Target, a clan AA aspartic protease from unclassified Deltaproteobacteria (possibly one domain of the protein): MVEMDGYVDRSTLTPFVRLKLISAMDEEIELSAIIDTGYNGEVILSENKIQEMGLEFLGTIDTELADGKIVELDLFRGRIKWFGRIQEVAVGASRSEDTLLGTLLLADCELDINFKDGWAKIEQLVSKT

Starting antibody Fv, with heavy and light chains each numbered sequentially: VH: EVKLVESGGGLVQPGGSLRLSCATSGFTSKSYVEAWVRQPPGKALEWLAFILSVGRLTTTDYSASVKGRFTISRDNSQSILYLQMNTLRAEDSATYYCARRDLFGPLLEYWGQGTLVTVSA VL: QVLMTQTPLSLPVSLGDQASISCRSSQSLQNRLGNNMLEWYLQKPGQSPKLLIYKVSNRFSGVPDRFSGSGSGTDFTLKISRVEAEDLGVYYCFQSLHRPYTFGGGTKLEIK

The predicted pose of the binder on its target:
Amino acid sequence: MVEMDGYVDRSTLTPFVRLKLISAMDEEIELSAIIDTGYNGEVILSENKIQEMGLEFLGTIDTELADGKIVELDLFRGRIKWFGRIQEVAVGASRSEDTLLGTLLLADCELDINFKDGWAKIEQLVSKT
Amino acid sequence: EVKLVESGGGLVQPGGSLRLSCATSGFTSKSYVEAWVRQPPGKALEWLAFILSVGRLTTTDYSASVKGRFTISRDNSQSILYLQMNTLRAEDSATYYCARRDLFGPLLEYWGQGTLVTVSA
Amino acid sequence: QVLMTQTPLSLPVSLGDQASISCRSSQSLQNRLGNNMLEWYLQKPGQSPKLLIYKVSNRFSGVPDRFSGSGSGTDFTLKISRVEAEDLGVYYCFQSLHRPYTFGGGTKLEIK
């Protein structure tokens, strides 16, 4: 699998993809994730969802807000199904109920968003090296 | 092949400075912990400092014994981990090891062979 | 800081004996998920340390099944069911829950 389809909520102009996560109890959970090119990590989940999923705390890391301020971000061990494979990812904790998908997870992908027509597409770029 | 190689140890006077290097060849994960651990001759291992990294997100932490005197850092383009040691004391004399553990995937852990630092007048 | 106390400090054995090494922590090593963040390392003479056991009882890759770990909270044990010559060296417990992380004082496994 080399392609995932998403959508744009045209009322908010917010691009989404359905993200499949796996709890520490091996339960599958599917959430709408905002495709957020301003987040340089992998995934953000709400604190409540992290607690519900029983995710393991990894540590606290510094991140930079758009205005240059440095803030702390608590990181947890998560698992996602990503292009047909289960992989471990770092999950940042947020007080918001929004789920975010960040640029580290997109590093080997091409992202196409059509805000006018309301679609998004993430294509995994397979290395031929 | 993955490999850790420390260098930069030697003899230094009290109050002096030294920078240790750890070449971290062959690692491809962007999510890891790299650490410095020391061992005085005939004594137990002592954890000193680490870098936790997830892509461009990083944090560092230190044991109380070296905080403010030692600085851990990494040159990602050359894949070299550093330990800058300032205001050295006789009790800092030890073999210094670097170690790496990737955060994700199968558990893999690697240690270097160590580099000796001797602080004496 | 969490104090890690190992006993005995020296453990003389004959080859083929069972060996048992104790590690006690000054604080619980159990995290909020119920995992105990306790590891065991072996340092053979002239070598760097090598990971043997993580999260109390999980053997690291390539570690023989004669090594086993047990315990919870503040009390932990490493057992070697039949000591071989390659098992000789200094064993360290290590906690990775409370910063700063700390090693035990070591237990030297040596031939009688």

All structures and effects described here came from computational prediction, not measurement, and may not reflect real binding.

## Variant 1: heavy T59N and F104H

In the starting design, the initial reference, heavy T59 (CDR-H2) rested against target I61, and heavy F104 (CDR-H3) against target L58, R77, E88, V89 and A90. The mutations greatly weakened predicted binding and were discarded. No reliable complex emerged. A smaller, polar ring may have suited the largely nonpolar F104 site poorly, although T59N could also have contributed.

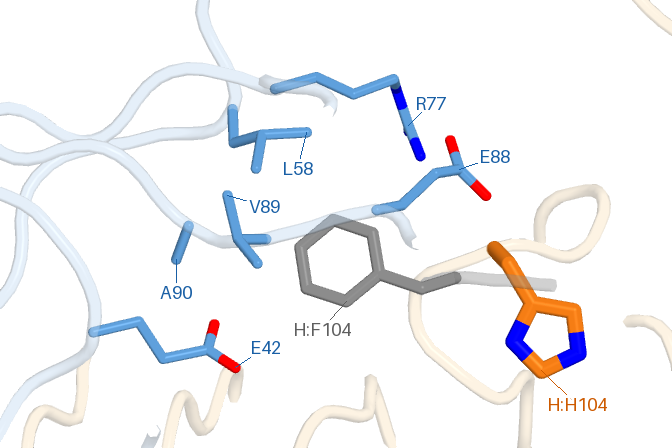
Heavy F104H overlaid on the earlier pose near target L58, R77 and V89, with the old side chain gray, the new one orange and target residues blue. Throughout, dashed lines are the polar contacts of just the one model drawn; the text counts only contacts that most of the models share.

## Variant 2: light N31H

Light N31 (CDR-L1) had no stable target contact. With histidine there, binding was predicted to be far better, and this variant became the reference. H31 lay against target F57, D74 and F76 and hydrogen-bonded to D74, suggesting that its polar ring suited both the aromatic neighbors and the carboxylate. The pose shifted: light R32 gained a salt bridge to target E47, and light L33 left target E56 for I50 and F76, while heavy R56 lost its hydrogen bond to target N40.

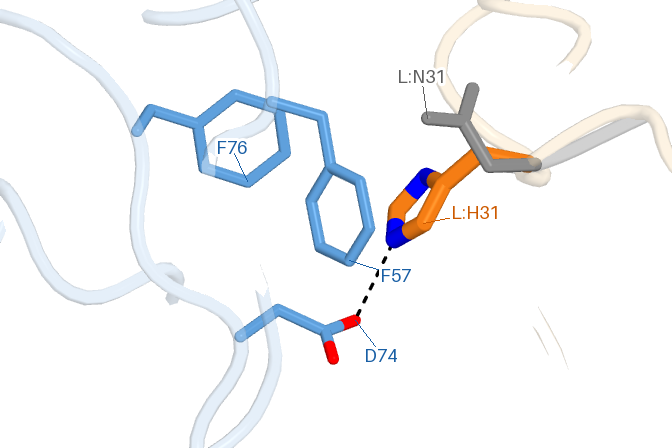
Light N31H beside target F57, D74 and F76, with the old binder overlaid on the new pose.

## Variant 3: heavy L103R

Heavy L103 (CDR-H3) formed a backbone hydrogen bond with target R77. The L103R variant's predicted affinity fell below the reference, and it was dropped. Arginine instead made a salt bridge to target E42 and a hydrogen bond to the E88 backbone, and heavy R56 regained target N40. These gains did not explain the decline; desolvating the new charge may have cost more than they returned.

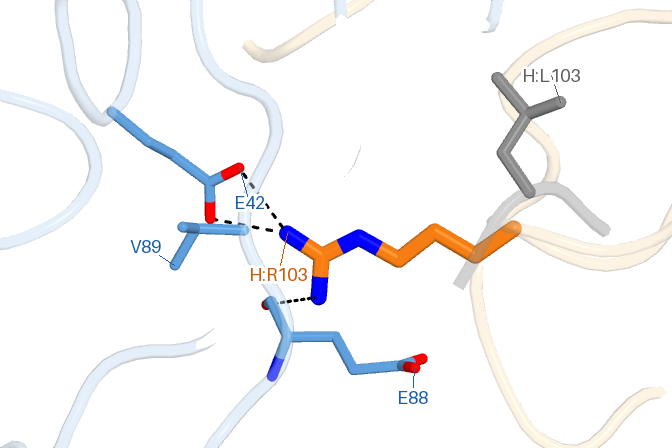
Heavy L103R near target E42, E88 and V89, with the old binder overlaid on the new pose.

## Variant 4: heavy F104Y and light R32Q

Heavy F104 occupied its site around target V89, and light R32 (CDR-L1) formed salt bridges with target E47 and D74. Modelled binding trailed that of the reference, which was retained. Y104 kept much of the packing and hydrogen-bonded to target E42 and the A90 backbone, but Q32 only grazed E47. The lost charge pairing was a plausible cause, though not separable from the tyrosine's effect.

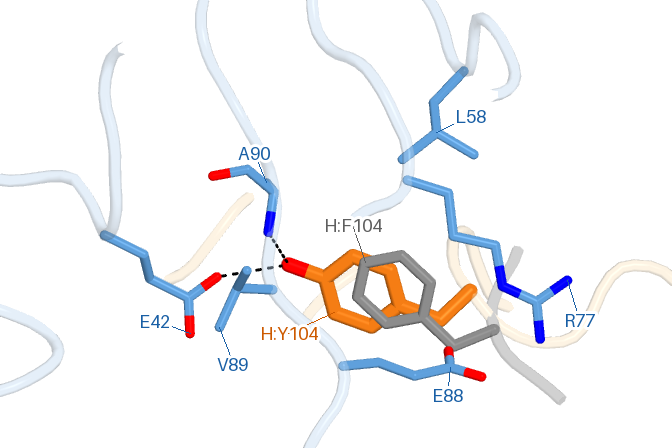
Heavy F104Y among target E42, L58, R77, E88, V89 and A90.

## Variant 5: heavy L57G and F104I

Heavy L57 (CDR-H2) lightly touched target N40, G41 and I61, while heavy F104 was extensively packed. These mutations strongly disfavored binding in the model and were not kept. G57 made no stable contact, and I104 retained only packing on target E88 and a backbone hydrogen bond to R77. Heavy T59 and light L33 also lost contacts. Isoleucine probably could not cover the surface that the flat ring had.

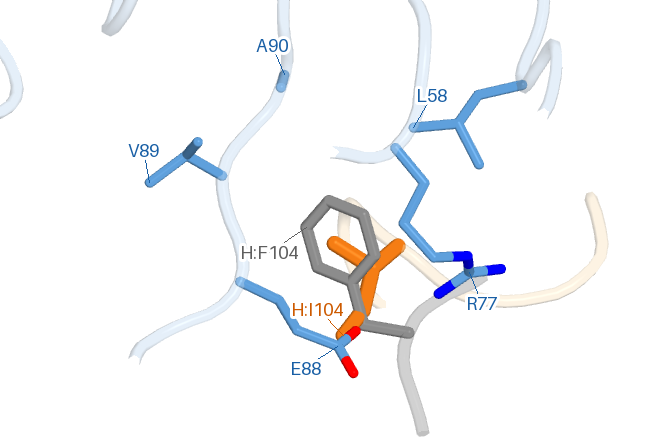
Heavy F104I among target L58, R77, E88, V89 and A90.

## Variant 6: heavy S53N, light H31N and H98R

Light H31 engaged target F57, D74 and F76, whereas heavy S53 (CDR-H2) and light H98 (CDR-L3) had no stable contacts. The mutations sharply weakened predicted binding and were discarded. The complex could not be modelled reliably. Undoing the gain of variant 2 was a likely contributor, but the other changes may have added to the loss.

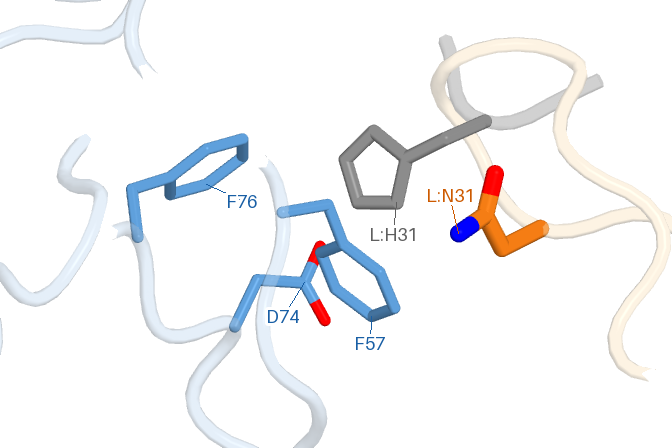
Light H31N beside target F57, D74 and F76.

## Variant 7: light K55M and R99Y

Light K55 (CDR-L2) formed a salt bridge with target E56 and hydrogen-bonded to the F57 backbone; light R99 (CDR-L3) paired with target D62 and E72. With both replaced, expected binding was comparable, and the reference stood. M55 still lay against E56, Y99 packed on target T60 and hydrogen-bonded to its backbone, and heavy V54 reached target I61. These contacts may have offset the lost salt bridges.

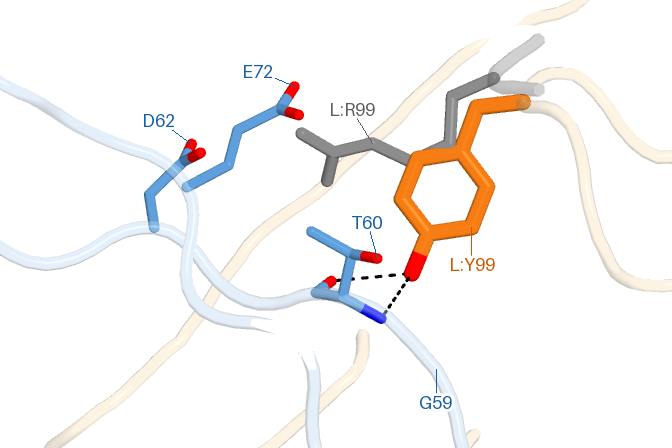
Light R99Y near target G59, T60, D62 and E72.

## Variant 8: heavy L52M and L57Q, light Q30L

Heavy L52 (CDR-H2) packed against target I61, heavy L57 skimmed target N40, G41 and I61, and light Q30 (CDR-L1) had no stable contact. Predicted affinity rose above the reference, and all three mutations were carried forward. Q57 hydrogen-bonded to target T63, and heavy R56 to N40. M52 only brushed target T60, I61 and L75, and L30 remained unengaged. An amide may have suited this partly polar edge better than leucine, though no mutation was tested alone.

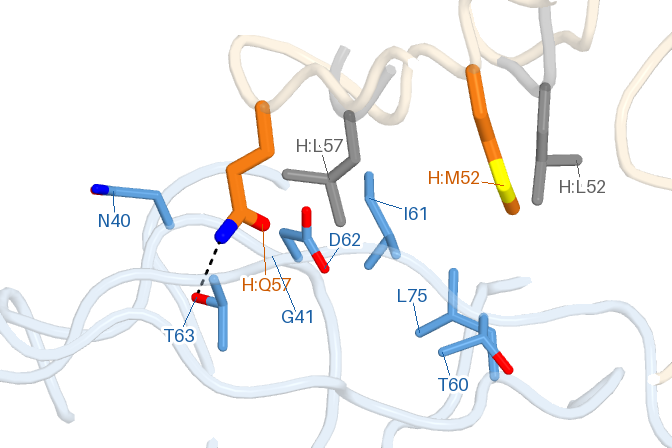
Heavy L57Q and L52M near target N40, I61, T63 and L75.

## Variant 9: heavy T59P and light L33F

Heavy T59 now lay against target D62 and hydrogen-bonded to its backbone, and light L33 (CDR-L1) packed on target F76. Modelled binding trailed the reference by a wide margin, so neither mutation was kept. F33 spread across target E47, Q51 and F76, while P59, unable to donate a hydrogen bond, only packed on I61. Heavy R56, Q57 and R101 lost hydrogen bonds, although heavy L103 and G105 gained backbone ones. Proline may have disturbed CDR-H2, or the bulkier F33 may have displaced the binder.

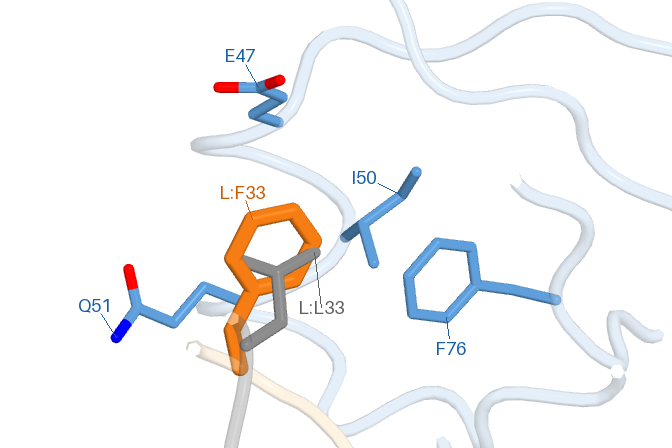
Light L33F near target E47, I50, Q51 and F76.

## Variant 10: heavy L107G and light N35Q

Heavy L107 (CDR-H3) had no stable contact; light N35 (CDR-L1) lay against target F57 and hydrogen-bonded to its backbone. The pair favored binding in the model, and this variant became the reference. Q35 kept the hydrogen bond but packed on target E56, while G107 remained out of contact. The longer amide may have fitted better, or glycine may have relaxed CDR-H3; the contacts did not settle this.

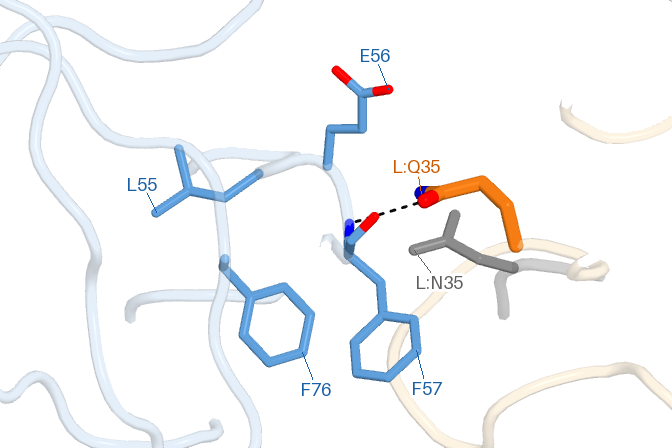
Light N35Q near target L55, E56, F57 and F76.

## Variant 11: light H31D and R99K

Light H31 contacted target F57 and hydrogen-bonded to D74, while light R99 bound the target's T60 backbone and D62 carboxylate. The mutations greatly weakened predicted binding and were dropped. D31 kept only the F57 contact, K99 merely grazed target T60, D62 and E72, and heavy V54 and light K55 lost packing. Aspartate was probably repelled by D74, and lysine may have lacked the reach to bridge both of arginine's partners.

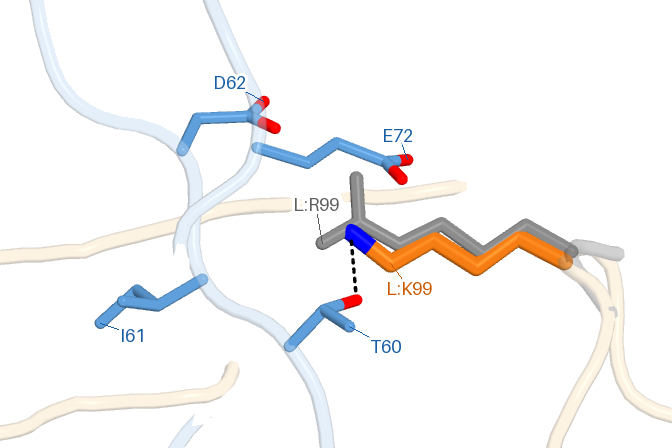
Light R99K near target T60, I61, D62 and E72.

## Variant 12: heavy R56K, T59L and R101G

Heavy R56 (CDR-H2) no longer had a stable contact, but heavy T59 and R101 (CDR-H3) hydrogen-bonded to the target backbone at D62 and L58, respectively. With these mutations, binding was expected to be poorer, and the reference stood. L59 packed on target I61 and D62, while K56 and G101 made no stable contact. The added packing apparently did not replace the lost hydrogen bonds.

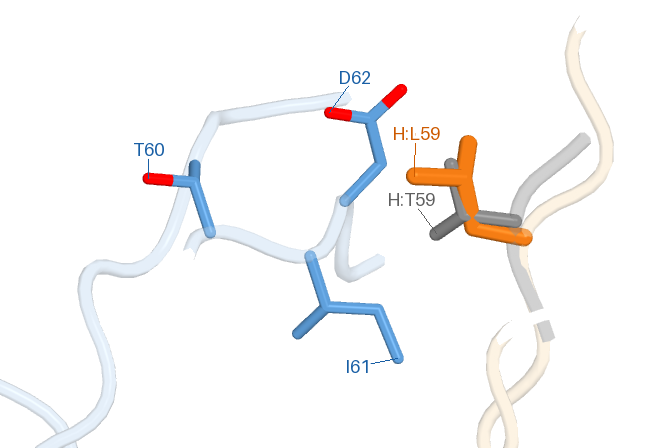
Heavy T59L beside target T60, I61 and D62.

## Variant 13: heavy Q57L, light H31N and Q35N

Heavy Q57, light H31 and light Q35 hydrogen-bonded to target T63, D74 and the F57 backbone, respectively. Restoring their starting residues lowered predicted affinity below the reference, and the reversions were discarded. L57 packed on target N40 and G41, N35 rested on F57, and N31 scarcely reached F57. All three hydrogen bonds disappeared, which probably accounted for the decline.

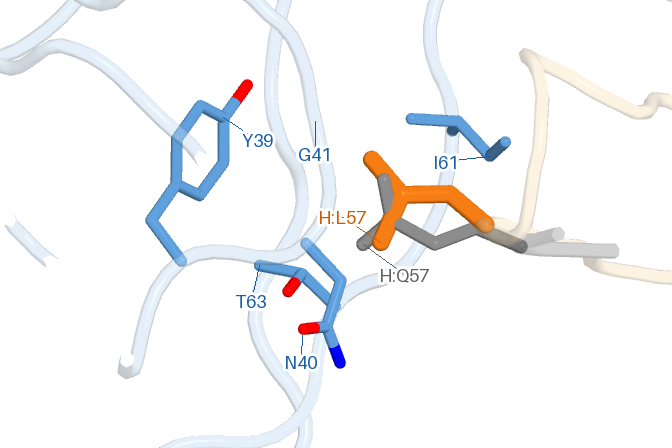
Heavy Q57L near target Y39, N40, G41, I61 and T63.

## Variant 14: heavy V54I and Q57S, light Q35Y

Heavy V54 (CDR-H2) packed against target I61 and L75, while heavy Q57 and light Q35 bonded to target T63 and the F57 backbone. Modelled binding fell short of the reference, which was retained. I54 kept the same partners, but S57 lost T63, presumably being too short. Y35 packed on target L55 and E56 and bonded to the G54 backbone instead, and light L33 reached target Q51. The glutamines' original bonds may have been worth more than these replacements.

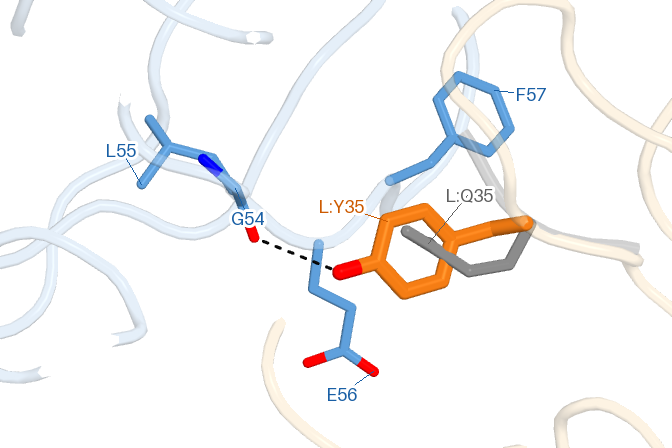
Light Q35Y near target G54, L55, E56 and F57.

## Variant 15: heavy F104L and light G34A

Heavy F104 still filled its site, and light G34 (CDR-L1) lightly touched target F57. The mutations strongly disfavored predicted binding and were not kept. L104 retained target L58, R77 and E88 but lost V89 and A90, and A34 grazed target L55. Light R32 also approached the like-charged target R95, and heavy V54 lost target L75. Leucine probably underfilled the site, while alanine may have altered the CDR-L1 backbone.

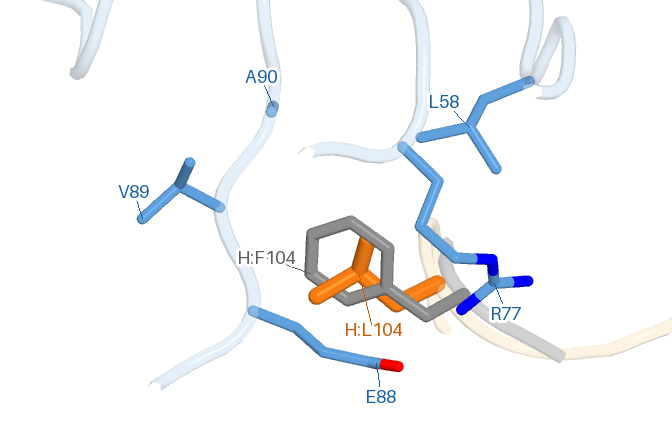
Heavy F104L among target L58, R77, E88, V89 and A90.

## Final design and target preferences

Variant 10 was the best overall, with a confidently modelled interface and far better predicted binding than the start. It carried heavy L52M, L57Q and L107G and light Q30L, N31H and N35Q.

Final sequence: VH: EVKLVESGGGLVQPGGSLRLSCATSGFTSKSYVEAWVRQPPGKALEWLAFIMSVGRQTTTDYSASVKGRFTISRDNSQSILYLQMNTLRAEDSATYYCARRDLFGPGLEYWGQGTLVTVSA VL: QVLMTQTPLSLPVSLGDQASISCRSSQSLLHRLGQNMLEWYLQKPGQSPKLLIYKVSNRFSGVPDRFSGSGSGTDFTLKISRVEAEDLGVYYCFQSLHRPYTFGGGTKLEIK

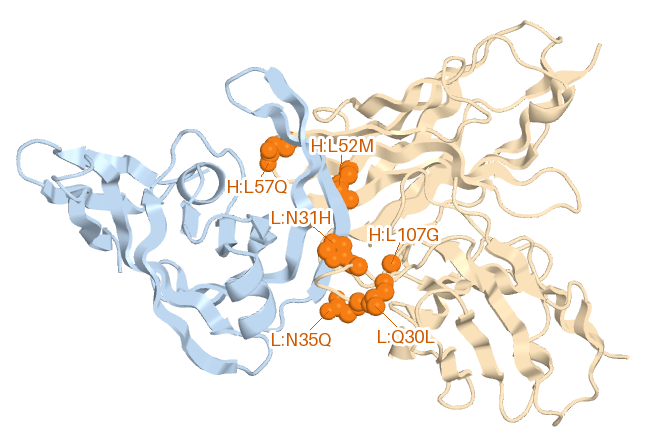
The final complex, with the target pale blue, the binder pale orange and side chains that differ from the start as orange spheres.

The predictions favored two ring-shaped anchors. Histidine at light 31, against target F57 and D74, was the only gain isolated to one mutation. Phenylalanine at heavy 104 covered target L58, R77, E88, V89 and A90, and every replacement fared worse, although always alongside another mutation.

Around these anchors, the favored design placed hydrogen-bonding side chains along the target's F57–T63 stretch: glutamine at light 35 and heavy 57, threonine at heavy 59 and arginine at heavy 101. Nonpolar heavy M52 and V54 covered target I61, and light L33 covered F76. Basic light R32, K55 and R99 met target E47, E56 and D62, although the last two could be exchanged together for methionine and tyrosine with little predicted change.

The predictions argued against arginine at heavy 103 and, less directly, against an acid facing target D74, smaller side chains at heavy 104, and trading the hydrogen bonds to target F57–T63 for extra packing.